# Fitting a minibinder to a Pseudomonas heme oxygenase

Let's begin with the surface our binder covers. It is built mostly from helices, and it mixes nonpolar and aromatic side chains with charged ones, many of them arginines and lysines. It belongs to a heme oxygenase from Pseudomonas, an enzyme that breaks down heme.

Here is the target: MLDEKSPPQQEKTAPGHVSLVLQELRQATAENHRGLERRLPFTSPELDLSVYTRLIKAYYGFYIPLEKVLDRFEGGHVTSSDRYKASALEDDLLALGMTTDEIQMLAQCPDLPDIQTHAQLMGVLYVIEGATLGGQVLRRIARDKLAIDEATGGKFLDVYGSATGRMWKAYLAQLAQVVAPAERHQVVSSALGIFVCFERWLEHSGVLLLKADCPVI

And here is our starting minibinder, 69 residues long: WREFLLKIMLEVLSEFFENAEVQEKAEKILEALADSDDDGDLFFWFFYLMDTLLDDDDDDDDDDDDEPR

Backbone model:
């Protein structure tokens, strides 16, 4: 576990300060994050456009209902529609050859966790905003192996483009305002719940590599 | 495979960070993490490296070493 087992130089004297809730999030979700990454089809030599398209379909089925839940917080001060990604997923599916009617018939995740509080929202955002950092690697894999770019099916993997770092920093600044222990526990619990839900959804969608096929990195 | 992934991650670092000293430091850290550590998850460490380096610019504004002079 990389978060639990620090490299000697990186752990000591990290410049600046990392909020306690972010430290707790990193530690609590590290195993889920690592497990999911090993199972994404991007590491498989059998990755092709068909596999990629099925993955994007599953992502669409997860993000659409999730963003409807997030709409409840739109008028607040925690999230904005600038962070919504389902339209990028739809654009990708159109570019990959689906029709609007086919996209509207895609299965959607039916059992998202309840998200009622700001702290729970912060936990959800940790997972889906953190994925945009990983997207920078994944989009280049898709470019090199599949000849995909933003116009041809890779828009979601680089949804923020050059603003990726700024969007992450803005999220971290909001996250850092969660200091009370009970709220920090809600953040961590919510992040874990969404991670489990997302992995289960991808598993049921048939888009994850079988554990026997996953290389240990 | 690990060499392919490392090459992509180095490309990402070069696009996100214009400061050559920051980029060089990040590349050395990433390469050390990738070297023969089968307990390590190169992809996972990349996320934490990106987070750490992207956070540095905002910390300067709340720095305690005020320069009165």
């Amino acid at each position: 576990m990389l978060d639990e087992k620090s490299p000697p130089q990186q752990e000591k004297t990290a410049p600046g300060h990392v909020s306690l809730v972010l430290q707790e999030l990193r530690q609590a979700t590290a195993e889920n994050h690592r497990g999911l990454e090993r199972r994404l089809p991007f590491t498989s030599p059998e990755l092709d456009l068909s596999v990629y398209t099925r993955l994007i379909k599953a992502y669409y089925g997860f993000y659409i209902p999730l963003e409807k839940v997030l709409d409840r917080f739109e008028g607040g001060h925690v999230t904005s529609s600038d962070r919504y990604k389902a339209s990028a997923l739809e654009d990708d599916l159109l570019a990959l050859g689906m029709t609007t009617d086919e996209i509207q018939m895609l299965a959607q995740c039916p059992d998202l966790p309840d998200i009622q509080t700001h702290a729970q929202l912060m936990g959800v955002l940790y997972v889906i905003e953190g994925a945009t950092l990983g997207g920078q690697v994944l989009r280049r894999i898709a470019r090199d192996k599949l000849a995909i770019d933003e116009a041809t099916g890779g828009k979601f993997l680089d949804v923020y483009g050059s603003a990726t770092g700024r969007m992450w920093k803005a999220y971290l600044a909001q996250l850092a305002q969660v200091v009370a222990p009970a709220e920090r526990h809600q953040v961590v619990s919510s992040a874990l719940g969404i991670f489990v839900c997302f992995e289960r959804w991808l598993e049921h969608s048939g888009v994850l590599l079988l554990k026997a096929d996953c290389p240990v990195i | 495979w690990r060499e392919f992934l490392l090459k992509i991650m180095l490309e990402v670092l070069s696009e996100f960070f214009e400061n050559a000293e920051v980029q060089e430091k990040a590349e050395k850290i990433l390469e050390a993490l990738a070297d023969s550590d089968d307990d390590g998850d190169l992809f996972f460490w990349f996320f934490y490296l990106m987070d750490t380096l992207l956070d540095d610019d905002d910390d300067d504004d709340d720095d305690d070493d005020d320069e009165p002079r």

Every structure and binding effect we discuss is inferred by computation, not observed in an experiment. At the outset, the model cannot place the binder on the target with confidence. In each step, a script makes one or more replacements in the working design, our best so far, and we compare the two.

## Step 1: D51Y

The predicted verdict on D51Y is that binding holds steady. An aspartate in the binder's third helix becomes a large, neutral aromatic residue, but neither version has a dependable pose. We keep the starting design.

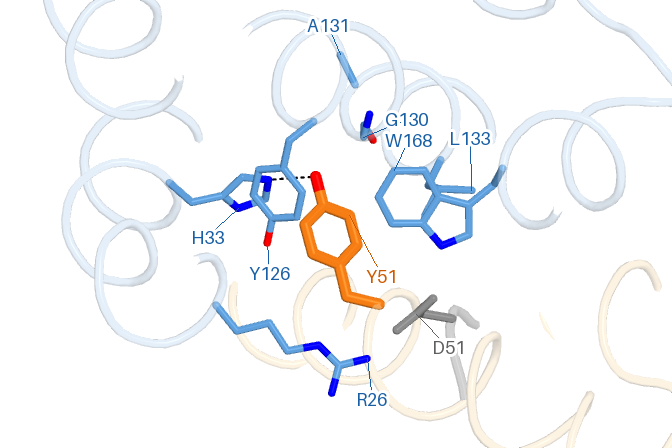
D51Y, with the old side chain in gray, the new one in orange, and target residues including R26, L133 and W168 in blue. Each close-up shows one of several predicted models, with close polar atoms joined by dashes; the description keeps to bonds found in a majority of the models.

## Step 2: E15S/F43E/F44Y

The binder with E15S/F43E/F44Y should, by prediction, bind less avidly than the working design. The first helix loses a charge, while the third trades one ring for a charge and adds a hydroxyl to another. With no reliable pose and three simultaneous replacements, we cannot assign blame. We discard the set.

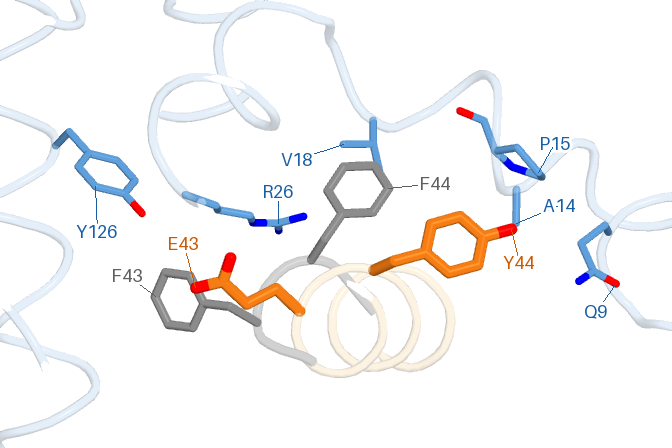
F43E and F44Y near the target's V18, R26 and Y126, with the old binder overlaid on the new pose.

## Step 3: E11K/F44P/W45Y

Given E11K/F44P/W45Y, the model would expect essentially unaltered binding. We reverse a charge in the first helix, and in the third we insert a proline and shrink an aromatic. Proline usually disturbs a helix, but the placement is uncertain both before and after, so this tie says little. None is kept.

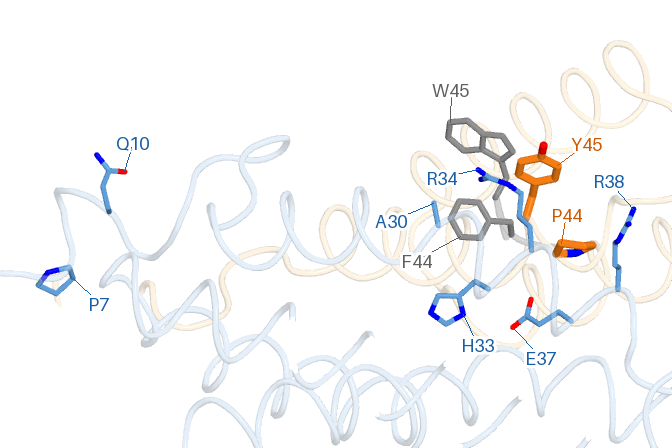
F44P and W45Y beside the target's P7, H33 and R34.

## Step 4: D41E/L54I/D57N

With D41E/L54I/D57N, the binder is expected to bind about as tightly. These are mild changes to the third helix: a longer acid, a rearranged nonpolar side chain, and an amide in place of an acid. The pose stays unresolved, and the working design stands.

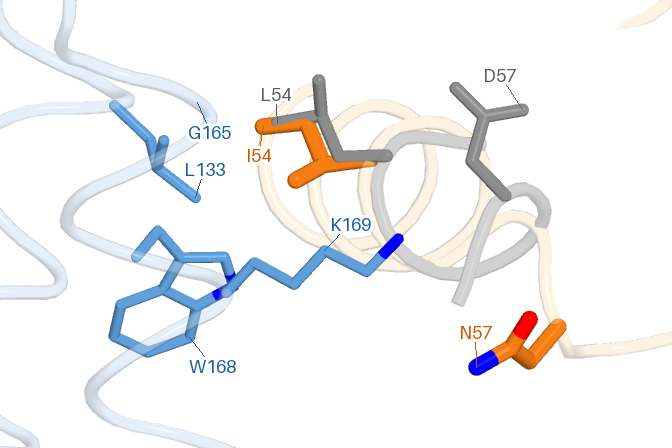
L54I and D57N with the target's L133, G165, W168 and K169.

## Step 5: F44Q

F44Q leaves predicted binding much as it is. A flexible polar side chain replaces the ring, again without a trustworthy pose, so we cannot conclude that the ring is dispensable. F44 stays.

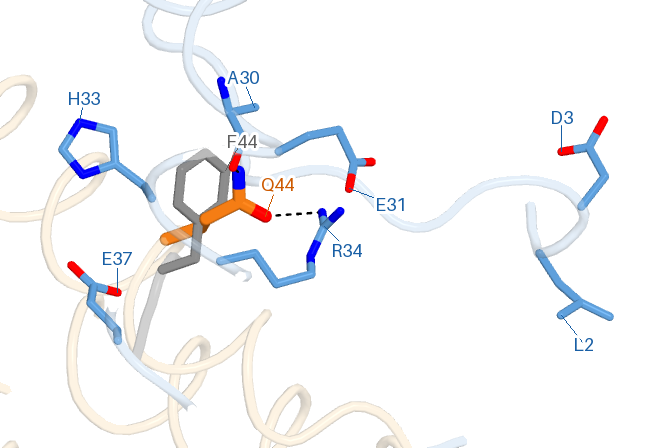
F44Q near the target's A30, H33, R34 and E37.

## Step 6: E15Q/D51N/L54A

Next comes E15Q/D51N/L54A, and in the model, binding holds. Two acids become amides and a leucine is cut back to alanine. There are no reliable contacts to interpret, and we carry nothing forward.

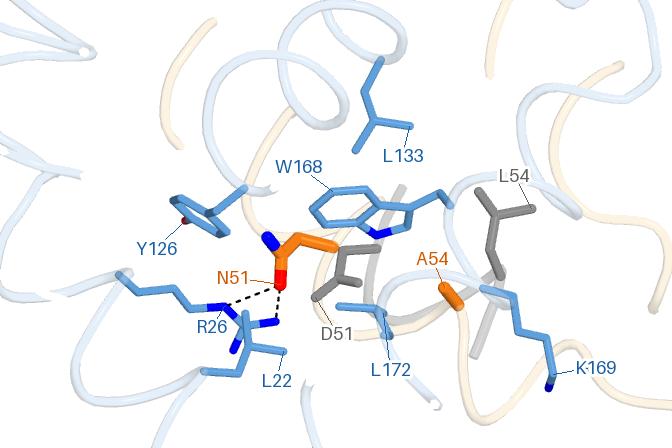
D51N and L54A with the target's R26, L133, W168 and L172.

## Step 7: D59N

For D59N, the computed verdict is little or no change. It removes one charge from the acidic run at the end of the third helix, and the binder's placement remains in doubt. We keep D59.

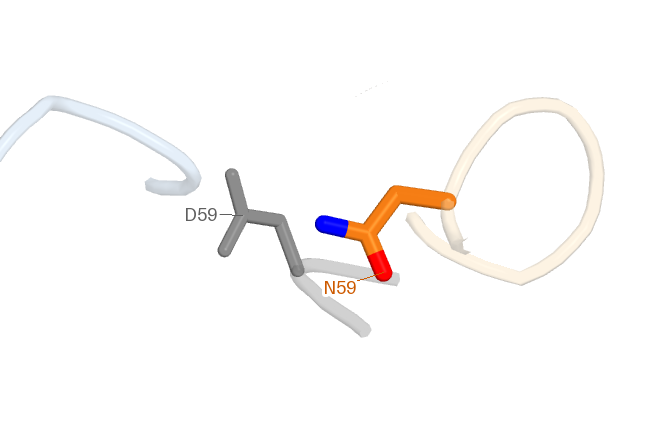
D59N, with the old binder overlaid on the new pose and no target residue near enough to draw.

## Step 8: F43G

The binder with F43G is predicted to bind about as avidly as the working design. Glycine removes the side chain altogether, and the residue only grazes the target's R34 and E37. We have no dependable earlier pose for comparison, and F43 remains.

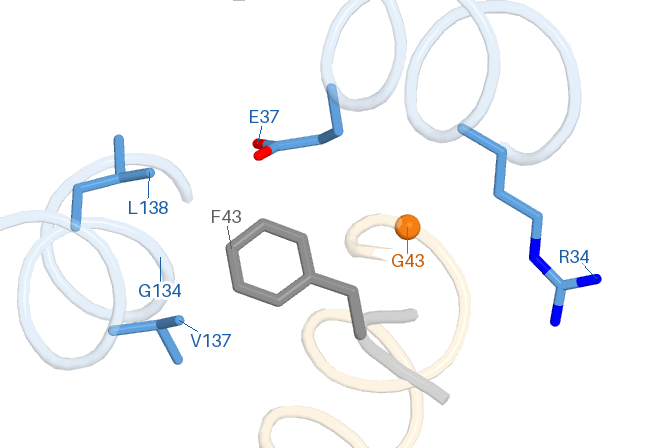
F43G beside the target's R34, E37, V137 and L138.

## Step 9: F4Y

Given F4Y, the model expects improved binding. Where we had no reliable pose, Y4 in the first helix now rests against the target's D144 and forms a hydrogen bond to it.

Tyrosine keeps the ring and adds a hydroxyl, a good donor for a carboxylate. Hydrogen bonds depend on direction, so this one may help settle the binder in a particular orientation. The F4Y variant becomes our working design.

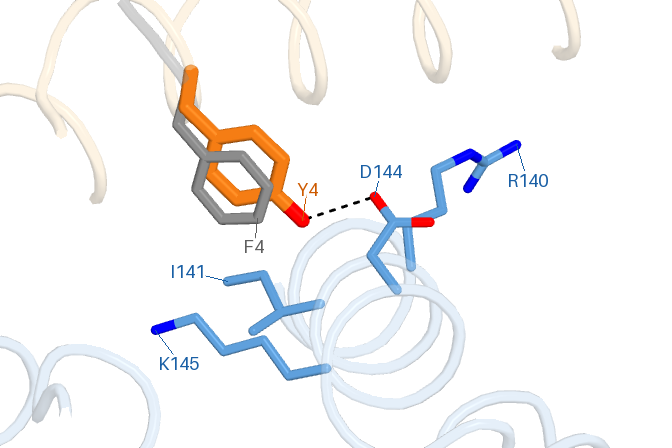
F4Y with the target's R140, I141, D144 and K145.

## Step 10: F44Y

With F44Y, the binder is expected to bind more tightly. The ring lies against the target's A30, H33 and R34 both before and after, and the neighboring binder residue F43 gains contact with the target's T43.

The hydroxyl may suit these partly polar surroundings, though no new hydrogen bond appears to account for the gain. Recall that F44Y was part of the losing set in step 2, with different companions and without Y4. A group's result is no verdict on each member. We keep Y44.

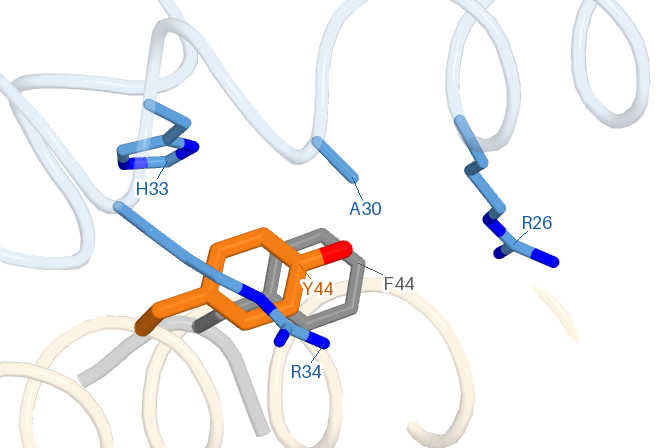
F44Y against the target's A30, H33 and R34.

## Step 11: D41P/F47H/D55P

D41P/F47H/D55P weakens predicted binding. At binder position 41, the salt bridge to the target's R38 disappears. F47 had nestled against the target's H33, G130 and L133, whereas the smaller, more polar histidine retains only H33. Position 55 loses hold of the target's L172.

The pose shifts, too. The binder's E11 gains contact with R140, but its W1, M9 and Y44 part from the target's K145, V137 and H33, respectively. Prolines may distort the third helix, and histidine may fit a nonpolar patch poorly, but we cannot separate those effects. We reject all three.

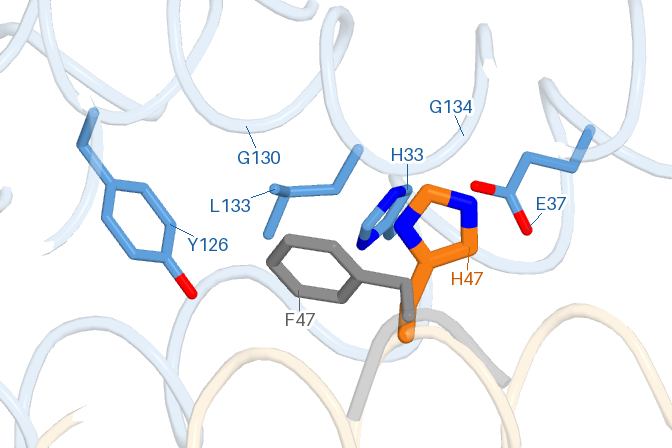
F47H among the target's H33, Y126, G130 and L133.

## Step 12: D55W

Now take D55W, for which modelled binding worsens. The aspartate lay against the target's L172, and tryptophan keeps that contact while reaching H17 as well. Far away, however, the binder's W1 loses contact with the target's K145.

Perhaps the bulky, rigid ring can be accommodated only at a cost elsewhere. Touching more of the target locally does not guarantee a better design, and we leave this one behind.

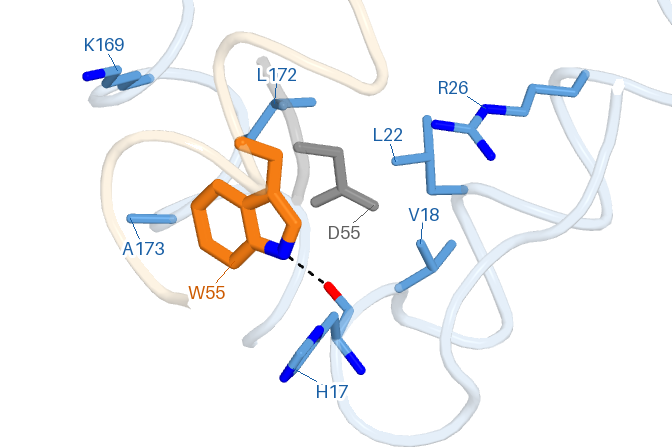
D55W near the target's H17, V18, L22 and L172.

## Step 13: D55L

The predicted verdict on D55L is improved binding. Leucine preserves the contact with the target's L172 and extends it to G16, H17 and V18.

So we have tried several side chains here. Aspartate puts a charge against nonpolar surface, proline is awkward in a helix, and tryptophan may be too large. A reasonable inference is that this spot suits a medium-sized, helix-friendly, nonpolar residue. L55 joins the working design.

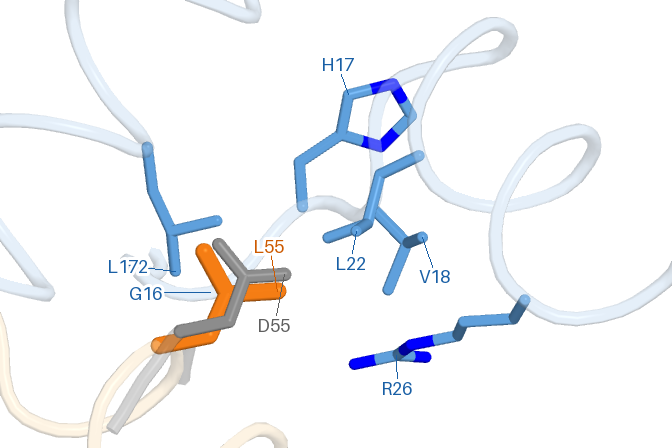
D55L with the target's G16, H17, V18 and L172.

## Step 14: T52D

The binder with T52D should bind less avidly, according to the model. T52, in the third helix, makes a hydrogen bond to the target's R26. Aspartate turns that into a salt bridge and also touches the target's Q10.

That sounds attractive, and the contacts alone do not explain the loss. One possibility is that the binder's D51 already pairs with R26, so a second acid adds repulsion and is costly to strip of water. We keep the threonine.

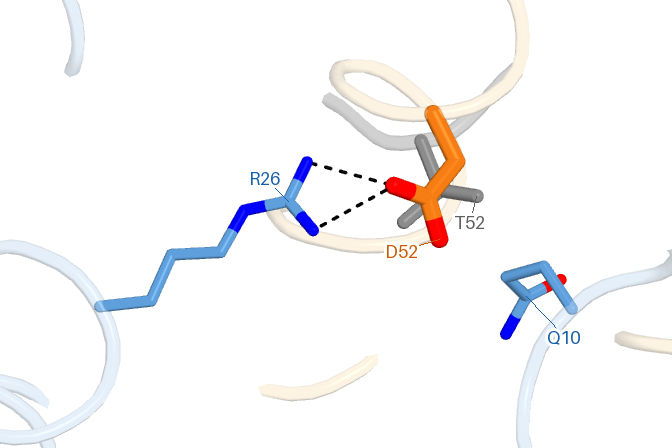
T52D beside the target's Q10 and R26.

## Step 15: W1M/D51T/D64G

Given W1M/D51T/D64G, we get a prediction of improved binding. At the binder's tip, methionine touches the target's T43, as tryptophan did. Position 64, in the tail, makes no lasting contact either way. The clearest change is at binder position 51: threonine gives up the salt bridge to R26, keeps the hydrogen bond and packing with W168, and adds contact with L172.

Elsewhere, the binder's Y4, L5 and D41 gain packing against the target's I141, T43 and R34, respectively. Its V12 leaves V137, and its L54 leaves L133 and W168.

Threonine's hydroxyl and methyl plausibly suit this mixed polar and nonpolar spot. The earlier ties with tyrosine and asparagine here came without a reliable pose, so they hardly test that idea. Nothing isolates T51, and we credit and keep all three replacements together.

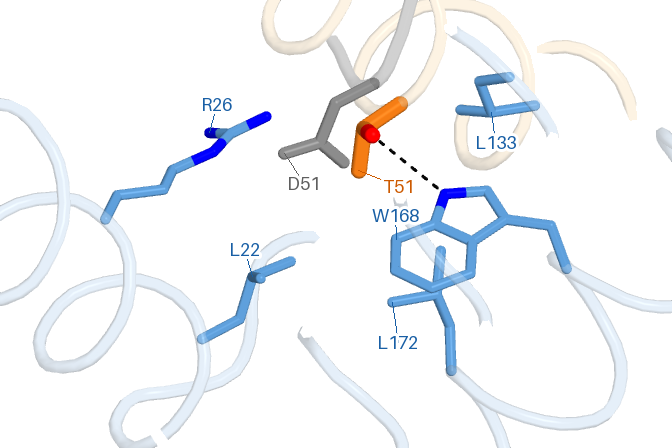
D51T among the target's R26, W168 and L172.

## Step 16: L6K/I8L/D56A

With L6K/I8L/D56A, the binder is expected to bind just about as tightly. Binder position 6 has no steady partner in either form, and position 56 loses only a faint touch with the target's H17. L8 retains isoleucine's contacts with the target's V137 and R140 and adds I141.

Meanwhile, the binder's Y4 loses I141 and its V12 regains V137. This looks like a reshuffling of similar contacts along the first helix, and we stay with the working design.

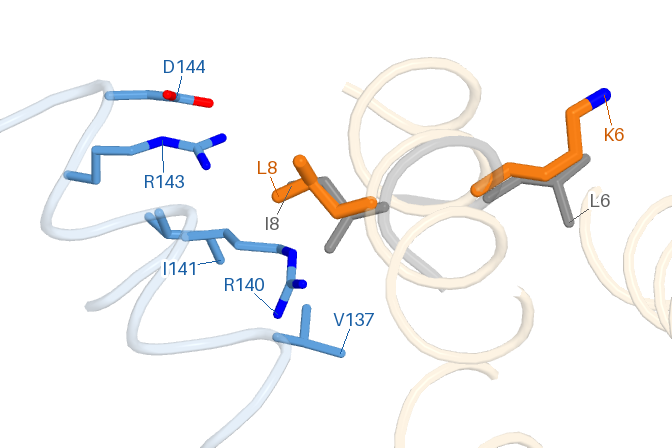
I8L and L6K, shown with the target's V137, R140 and I141.

## Step 17: D57I

D57I leaves computed binding essentially unchanged. Aspartate and isoleucine both merely brush the target's K169. This position in the third helix is probably too peripheral for its chemistry to matter much, so we keep D57.

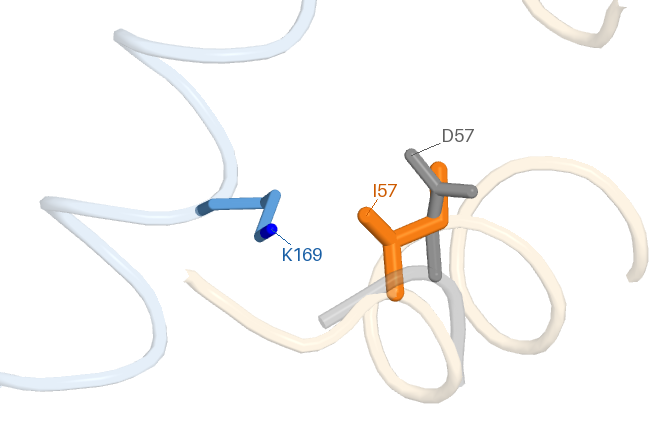
D57I near the target's K169.

## The resulting design

Our best design is the one from step 15, carrying W1M/F4Y/F44Y/D51T/D55L/D64G. It is predicted to bind far better than the starting design, and its interface is modelled with confidence.

Here is its sequence: MREYLLKIMLEVLSEFFENAEVQEKAEKILEALADSDDDGDLFYWFFYLMTTLLLDDDDDDDDGDDEPR

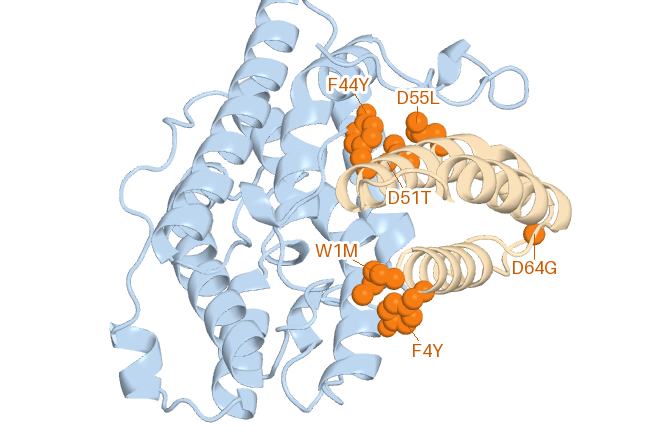
The whole final complex, with the target in pale blue, the binder in pale orange, and side chains that differ from the start as orange spheres.

## What this target wants

The predictions favor a binder that lays two helices on this surface. On the first, they favor tyrosine at position 4, able to hydrogen bond to the target's D144. Nonpolar residues at binder positions 8, 9 and 12 cover the area around V137 and R140, and F16 reaches Q136, T164 and G165.

The binder's third helix supplies an aromatic center. F43 meets the target's V137 and L138, Y44 lies on A30, H33 and R34, F47 sits among H33, Y126, G130, L133 and W168, and Y48 engages R26. Further along, the preferred design has small hydroxyl-bearing residues at 51 and 52, bonding to the target's W168 and R26, and a leucine at 55 against V18 and L172.

Around the edges, binder acids pair with target bases: E11 and E15 with R140, D38 with R38, D41 with R34, and D58 and D61 with K169. Like much of the aromatic center, these are features of the final model whose individual worth is not established.

The predictions argue against tryptophan at binder position 55, aspartate at 52, and the combination of third-helix prolines with histidine at 47. They favor matching each side chain's size and polarity to its site over simply adding bulk or another salt bridge.